Mutating a nanobody against a Mutator family transposase

A tyrosine stood out from a helix of the target, a Mutator family transposase from Hyphomicrobiales, with a methionine nearby and charged side chains around them. Every structure and outcome described here was computed, and none was measured in an experiment.

The target sequence was: MDKDVAIAILSLAKSTDDIIGKLYTEIERIVDKNLKAQFDKAVGDLMGTIARDLIFPIEKFYPDLTIDDQPNQARP

The starting nanobody was: EVQLVESGGGLVRAGGSLRLSCAASLRDFNLNYHTVGWFRQDPGKEREFVAAIVVRFSRTSYPDSVKGRFTISKDNARNAVYLQMNNLKPEDTAVYYCAVGNYISDDPDDYDYWGQGTQVTVSS

A model of the two together, with the target as the first chain:
């Protein structure tokens, strides 16, 4: 994988945080407990897939790109 | 593979407080992208849901049995999640487990990784 392609994909994958946060905000307004749980599961699985299948593999291949999301991305 | 380490358990008198910790190595697992749950279990019984947090967004859930007494929180700098347990009762006595999954659920089967557990004992 070309490094400039890796940087672009990583940036786009991390930019989904705003949309995911907004989805959770609206899902919190769902009164039906079963439907709320269904949507929480869907958004949680989306976030986990982005992290596991896009963000983590790129950071493993290019460790110097793991400088975003301070402090939870902080490296010694 | 992924190692979750619980700590902070022990013996406390009724009405007391404890803080449990669940941590993972950042090299293995970044909790910020996941949901951390706490469960507890008495011998011979099923695991009971206690608390969960969607770590990135600090979204939390609690059953009525602990609501107002227990608080789950995160420490991103340490890649850790805490369970603050206040006003402890003898019925809170159990082994407490942390678990990691993708979403808040009261079903233990929805969580992919588990710690080894820490004993909490509340005396009268």
């Amino acid at each position: 994988m070309d490094k400039d392609v890796a940087i672009a994909i990583l940036s786009l994958a991390k930019s989904t945080d705003d949309i995911i946060g907004k989805l959770y905000t609206e899902i919190e307004r769902i009164v039906d407990k079963n439907l709320k749980a269904q949507f929480d599961k869907a958004v949680g699985d989306l976030m986990g897939t982005i992290a596991r299948d896009l963000i983590f593999p790129i950071e493993k291949f290019y460790p110097d790109l793991t400088i975003d999301d301070q402090p939870n991305q902080a490296r010694p | 593979e992924v190692q979750l380490v619980e700590s902070g358990g022990g013996l406390v008198r009724a009405g007391g407080s404890l803080r449990l910790s669940c941590a993972a190595s950042l090299r293995d697992f970044n909790l910020n992208y996941h949901t951390v749950g706490w469960f507890r279990q008495d011998p011979g019984k099923e695991r009971e849901f206690v608390a969960a947090i969607v770590v990135r967004f600090s979204r939390t859930s609690y059953p009525d049995s602990v609501k107002g007494r227990f608080t789950i929180s995160k420490d991103n700098a340490r890649n850790a999640v805490y369970l603050q347990m206040n006003n402890l009762k003898p019925e809170d006595t159990a082994v407490y487990y942390c678990a990691v999954g993708n979403y808040i659920s009261d079903d233990p089967d929805d969580y992919d990784y588990w710690g080894q557990g820490t004993q909490v004992t509340v005396s009268s």

Numbering ran sequentially along each chain, not by an antibody scheme. That tyrosine, target Y24, met V54, F57 and R59 of the binder's CDR2 loop. CDR1 lay against target A51 and I55, and CDR3 against target K41 and D45.

The first binder mutant combined H34Y and R59Y. H34 had grazed target M47 and G48, while R59 had rested on target Y24 and formed salt bridges with E28 and D40. The calculation favored the pair, which became the running best. In a shifted pose, Y34 leaned on target R52, and Y59 lay against target Y24, E28 and D40, hydrogen bonding to K36 and D40. A ring with a hydroxyl plausibly suited this partly aromatic, partly charged patch, though neither mutation was tested alone.

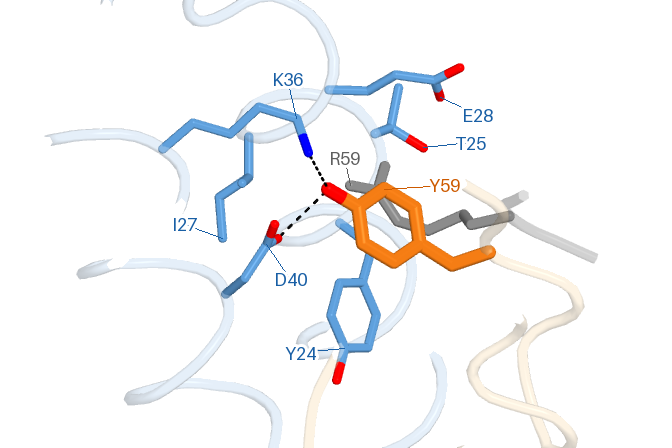
R59Y beside target Y24, E28, K36 and D40, with the old side chain gray, the new one orange and target residues blue. Dashes in these pictures mark polar contacts in a single prediction; the discussion ignores those that don't recur across predictions.

N30K changed a CDR1 asparagine that had no lasting contact with the target. It was predicted to be tolerated, without gain, and was not kept. The lysine formed a salt bridge with target E59, but an exposed ion pair may scarcely repay the cost of displacing water.

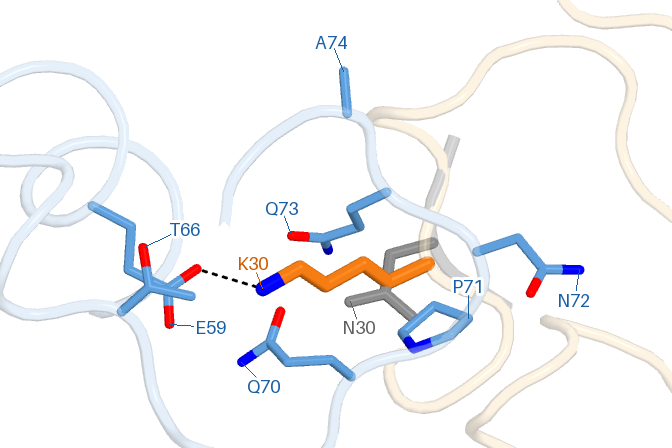
N30K with target E59, T66 and Q70 through A74.

R27W and V54M came together. In CDR1, R27 had brushed target R75, and in CDR2, V54 had sat against target Y24. This mutant ranked lower than the running best. W27 reached target P76 and M54 added target M47, while binder Y33 lost a hydrogen bond to target E59. The added bulk may have cost more than it returned.

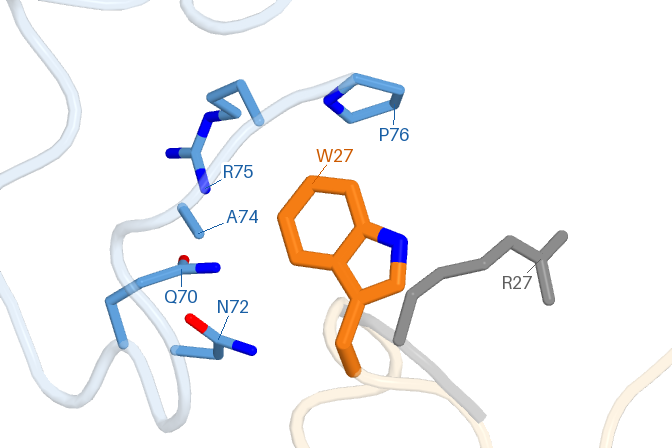
R27W near target R75 and P76, with the old binder laid onto the new pose.

R56H replaced the CDR2 arginine that paired with target D17 and touched P71. The mutant was predicted to bind more weakly. The pose moved, and histidine met target D17 through a hydrogen bond instead of a salt bridge. That carboxylate probably preferred a long, positive partner to a short, mostly neutral one.

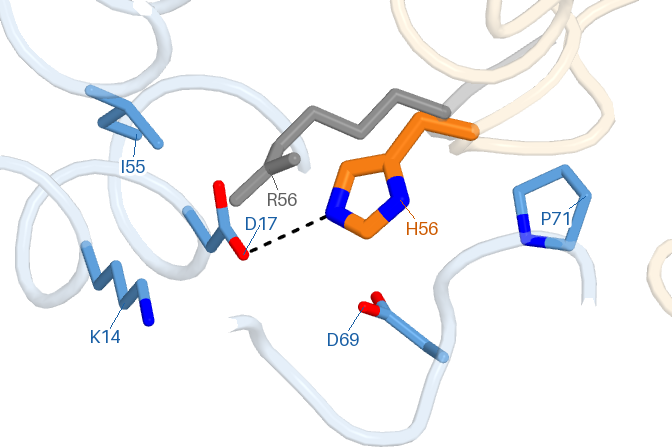
R56H with target K14, D17 and P71.

Next door, F57H altered a ring that lay across target D17, I20, G21, Y24 and M47. The ranking hardly moved, and phenylalanine stayed. Histidine kept the same neighbors, suggesting that a flat ring of similar size could fill the space over the target's glycine even when more polar.

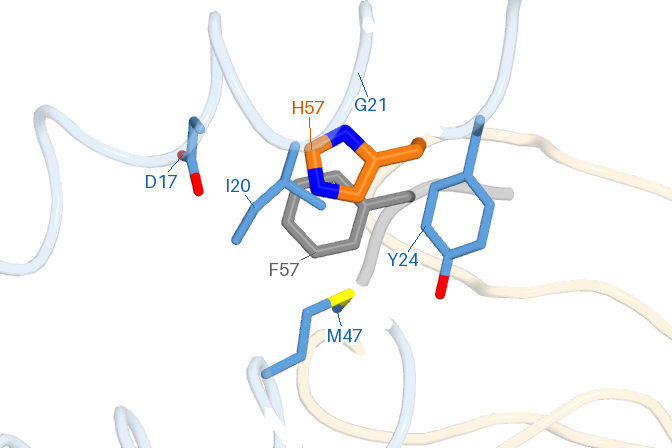
F57H among target D17, I20, G21, Y24 and M47.

In CDR1, F29Y was paired with Y34G. F29 had lacked a regular partner, whereas Y34 had leaned on target R52. The calculation disfavored the combination. The binder shifted, leaving Y29 only skimming target F56 and G34 skimming target M47. Losing the ring against the arginine was a likely cause, and glycine may also have loosened the loop.

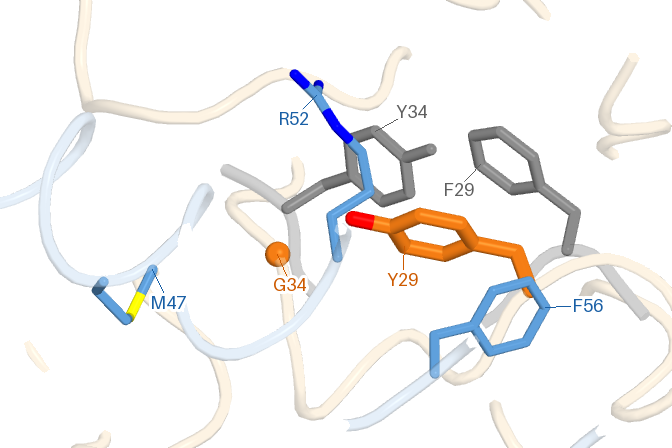
Y34G and F29Y with target M47, R52 and F56.

N102K exchanged a CDR3 asparagine that hydrogen bonded to target R52. Predicted binding was essentially unchanged, so the running best stood. Lysine made only glancing contact with target G44, D45, M47 and R52. The hydrogen bond was apparently dispensable, or perhaps offset by attraction to the nearby aspartate.

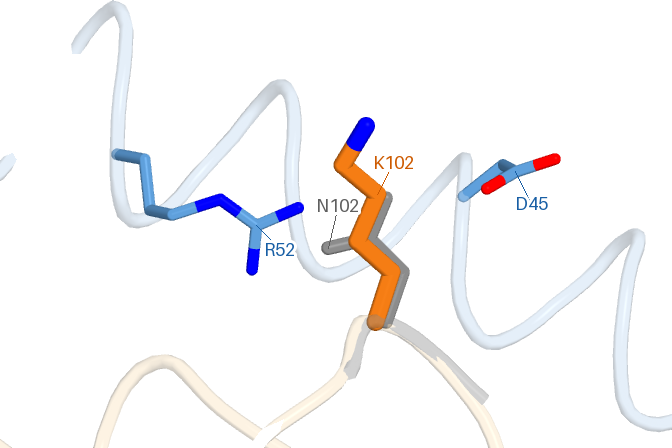
N102K with target D45 and R52.

Another mutant carried N30Y and Y59P. N30 had been unengaged, while Y59 had spanned target Y24, E28, K36 and D40. Together they were predicted to diminish binding. Y30 found target F56, but P59 retained only target Y24. Proline lacks both the reach and the hydroxyl of tyrosine, which probably outweighed the new CDR1 contact.

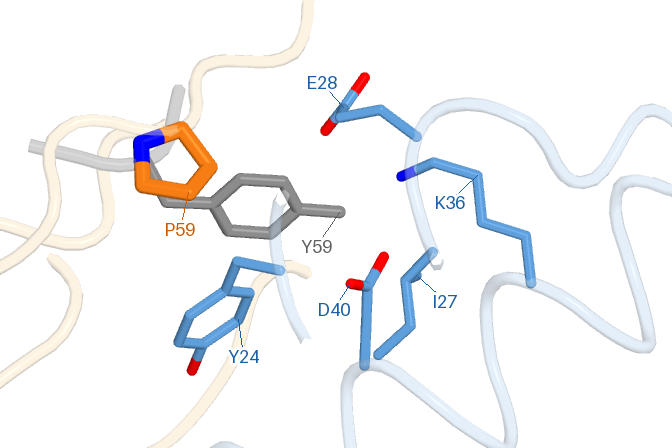
Y59P with target Y24, E28, K36 and D40.

Y59D and Y103R replaced that same CDR2 tyrosine and a CDR3 tyrosine resting on target K41. This mutant ranked far lower. It could not be placed reliably on the target, so no new contacts could be read. Repulsion was a reasonable guess, since the old pose would have put aspartate near target E28 and D40, and arginine near target K41.

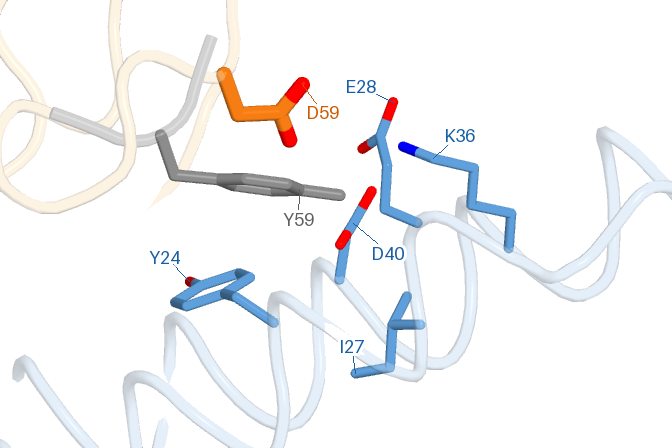
Y59D with target Y24, E28, K36 and D40.

N30R and N32E put charges on CDR1 positions where neither asparagine had held on to the target. The pair was predicted to boost binding and became the running best. As the pose adjusted, R30 formed a salt bridge with target E59 and a hydrogen bond to the backbone of target I67, while binder Y33 let go of E59. E32 sat near the like charge of target D69, which hardly explained a gain. Arginine's reach may have offered more than lysine's had, but the credit could not be divided.

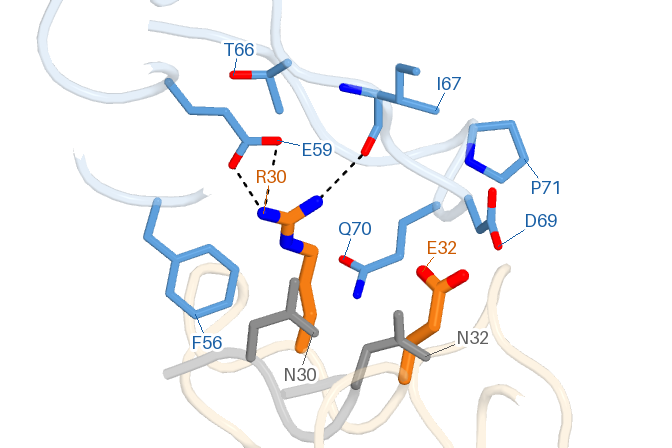
N30R and N32E with target F56, E59, I67 and D69.

S58G removed a CDR2 side chain with no consistent target partner. The mutation was predicted to be damaging. Glycine found no partner either, and contacts elsewhere were reshuffled: binder Y33 gained target R52 and E59, while binder R30 lost target I67. These changes gave no clear explanation, though a floppier loop was possible.

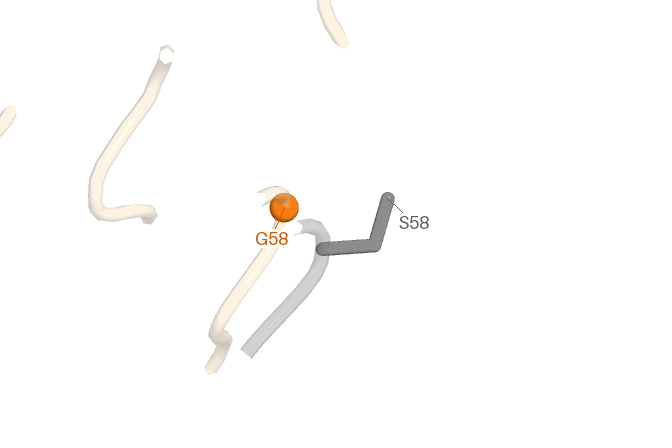
S58G, with no target residue close enough to be drawn.

Y33G removed the CDR1 ring that lay on target A51 and F56. The mutant was predicted to bind more tightly and was carried forward as the running best. The G33 backbone hydrogen bonded to target R52, binder R30 and E32 settled onto target F56, and binder D28 formed a salt bridge with target K60, although the bond to target I67 was lost. Shedding the ring seemingly let the loop fit more closely along the helix.

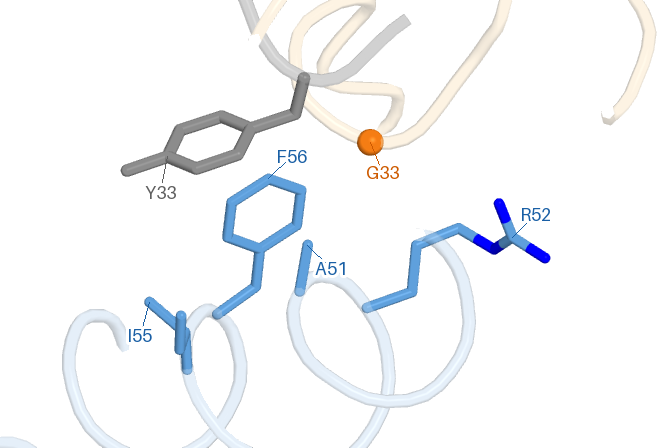
Y33G with target A51, R52, I55 and F56.

F57N put a small amide in place of the ring covering target D17, I20, G21, Y24 and M47. It ranked lower. N57 touched only target M47, and binder Y59 lost its hydrogen bonds to target K36 and D40. Since histidine had been tolerated, the missing ring seemed a better explanation than polarity alone.

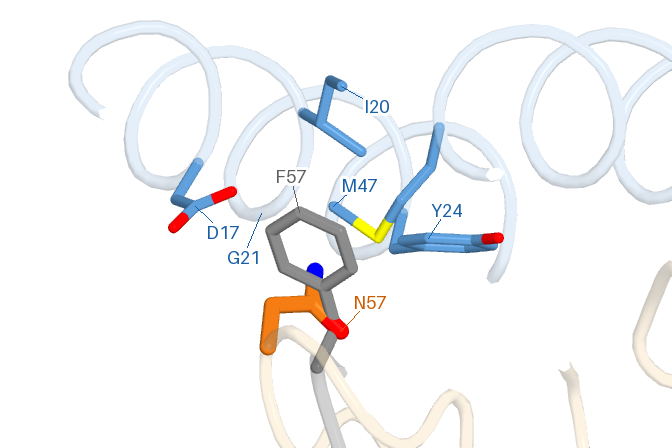
F57N among target D17, I20, G21, Y24 and M47.

G33P came with I104L. The glycine had bonded through its backbone to target R52, and the CDR3 isoleucine had rested on target D40. The calculation strongly disfavored this mutant. Those contacts survived, and proline even added packing against target R52 and F56, but binder D28 lost target K60, V54 lost target M47 and N102 lost its bond to target R52. A stiffened CDR1 may have disturbed the fit, though leucine could have contributed.

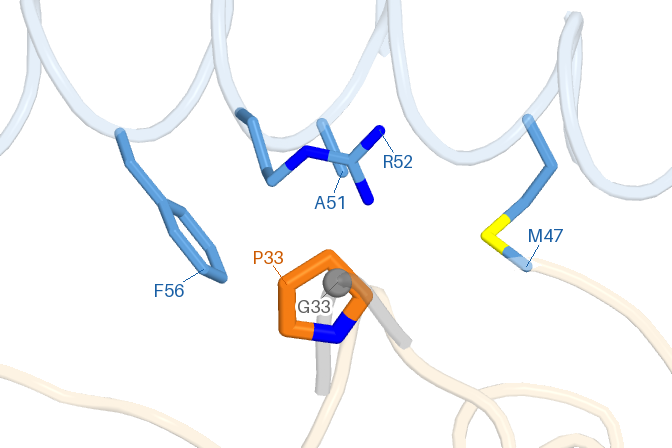
G33P with target M47, A51, R52 and F56.

D28W and V54M changed the aspartate paired with target K60 and the valine now touching target Y24 and M47. Predicted binding was much weaker. W28 had no stable contact, and although M54 kept the valine's partners, binder F57 slipped off target G21 and Y24. Both the lost salt bridge and crowding by methionine were plausible causes.

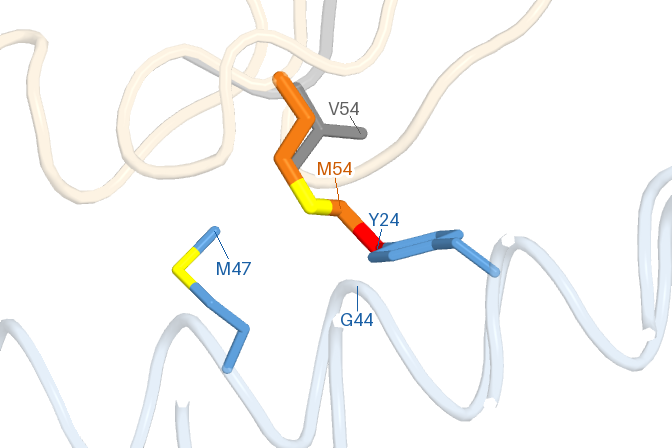
V54M with target Y24, G44 and M47.

D28N and F57W altered that same partner of target K60 and the ring lying over target G21. The pair was predicted to be severely damaging. Neutral N28 lost the salt bridge. W57 stayed on target D17, I20 and G21 and bonded to the D17 backbone, but no longer met target Y24 or M47. Tryptophan may have been too large, although its effect could not be separated from the lost charge.

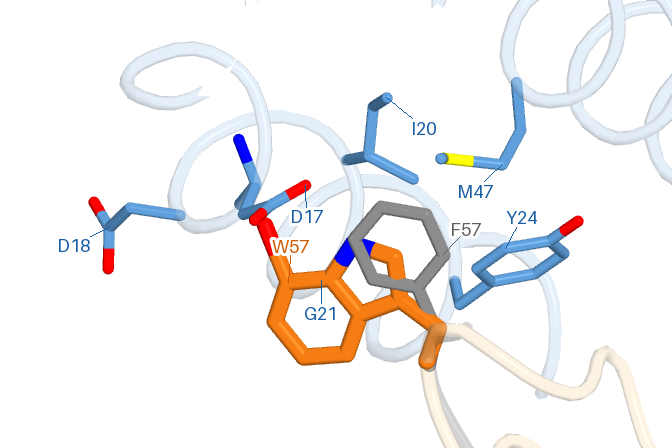
F57W among target D17, I20, G21, Y24 and M47.

Y34N and N102L both changed partners of target R52, the first a packing ring and the second a hydrogen bonding amide. This mutant ranked below the running best. N34 merely grazed that arginine, and L102 passed lightly over target G44, D45, M47 and R52. Given the earlier tolerance of N102K, the missing tyrosine was the likelier cause.

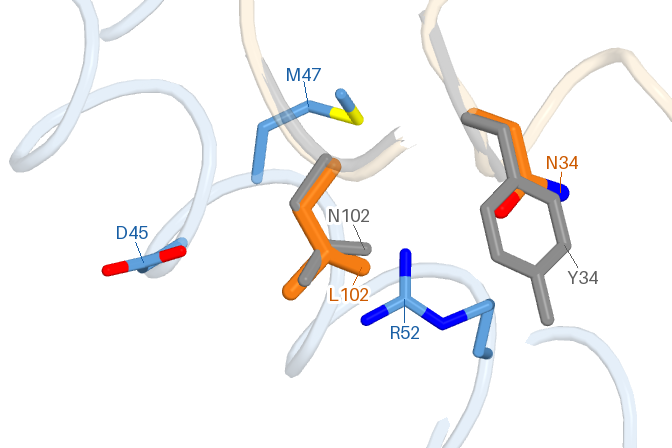
N102L and Y34N with target D45, M47 and R52.

T60S and Y103K changed a CDR2 threonine with no settled target contact and the tyrosine lying on target K41. They were predicted to diminish binding sharply. S60 remained unengaged and K103 still touched target K41, while binder V54 lost target M47 and binder I104 lost target D40. Setting lysine against lysine was probably unfavorable, though the serine was not tested separately.

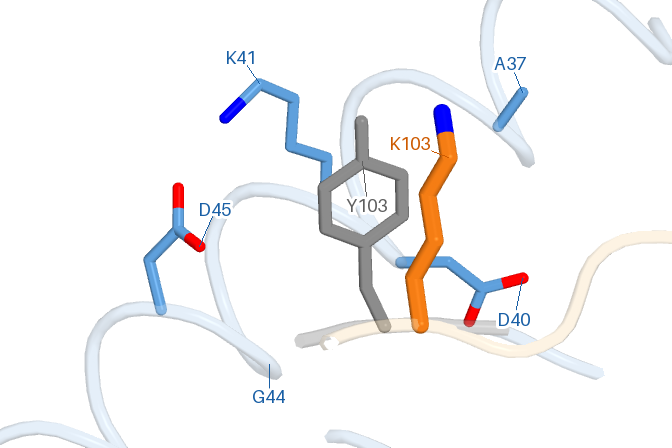
Y103K with target D40, K41 and D45.

The best design overall carried N30R, N32E, Y33G, H34Y and R59Y. It ranked far higher than the start, and its interface was predicted with confidence.

Its sequence was: EVQLVESGGGLVRAGGSLRLSCAASLRDFRLEGYTVGWFRQDPGKEREFVAAIVVRFSYTSYPDSVKGRFTISKDNARNAVYLQMNNLKPEDTAVYYCAVGNYISDDPDDYDYWGQGTQVTVSS

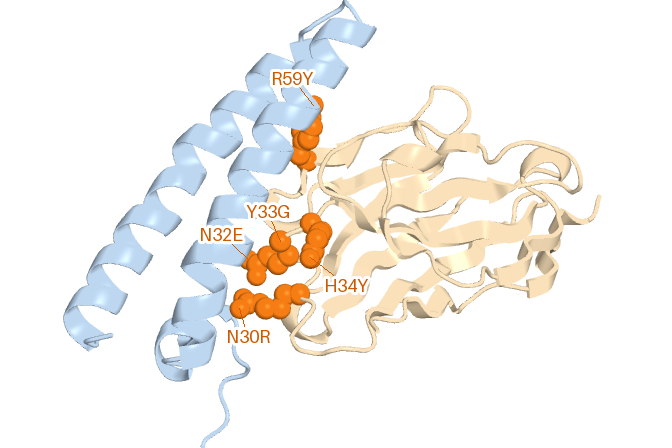
The whole final complex, with the target pale blue, the binder pale orange and side chains that differ from the start as orange spheres.

What did this target want from a binder? In CDR2, the predictions favored a compact valine at 54 against target Y24 and M47, arginine at 56 for target D17, a medium-sized flat ring at 57 over target G21, and tyrosine at 59 reaching target K36 and D40. In CDR1, they favored an acid at 28 for target K60, arginine at 30 together with glutamate at 32 near target F56 and E59, and glycine at 33 and tyrosine at 34 beside target R52. In CDR3, they favored keeping tyrosine at 103 on target K41 and isoleucine at 104 on target D40, while position 102 accepted lysine.

The predictions argued against histidine at binder position 56, asparagine at 57 and glycine at 58. On the less direct evidence of paired mutations, they also argued against extra bulk at 54 or 57, proline at 33, a positive charge at 103, and giving up the acid at 28 or the rings at 34 and 59.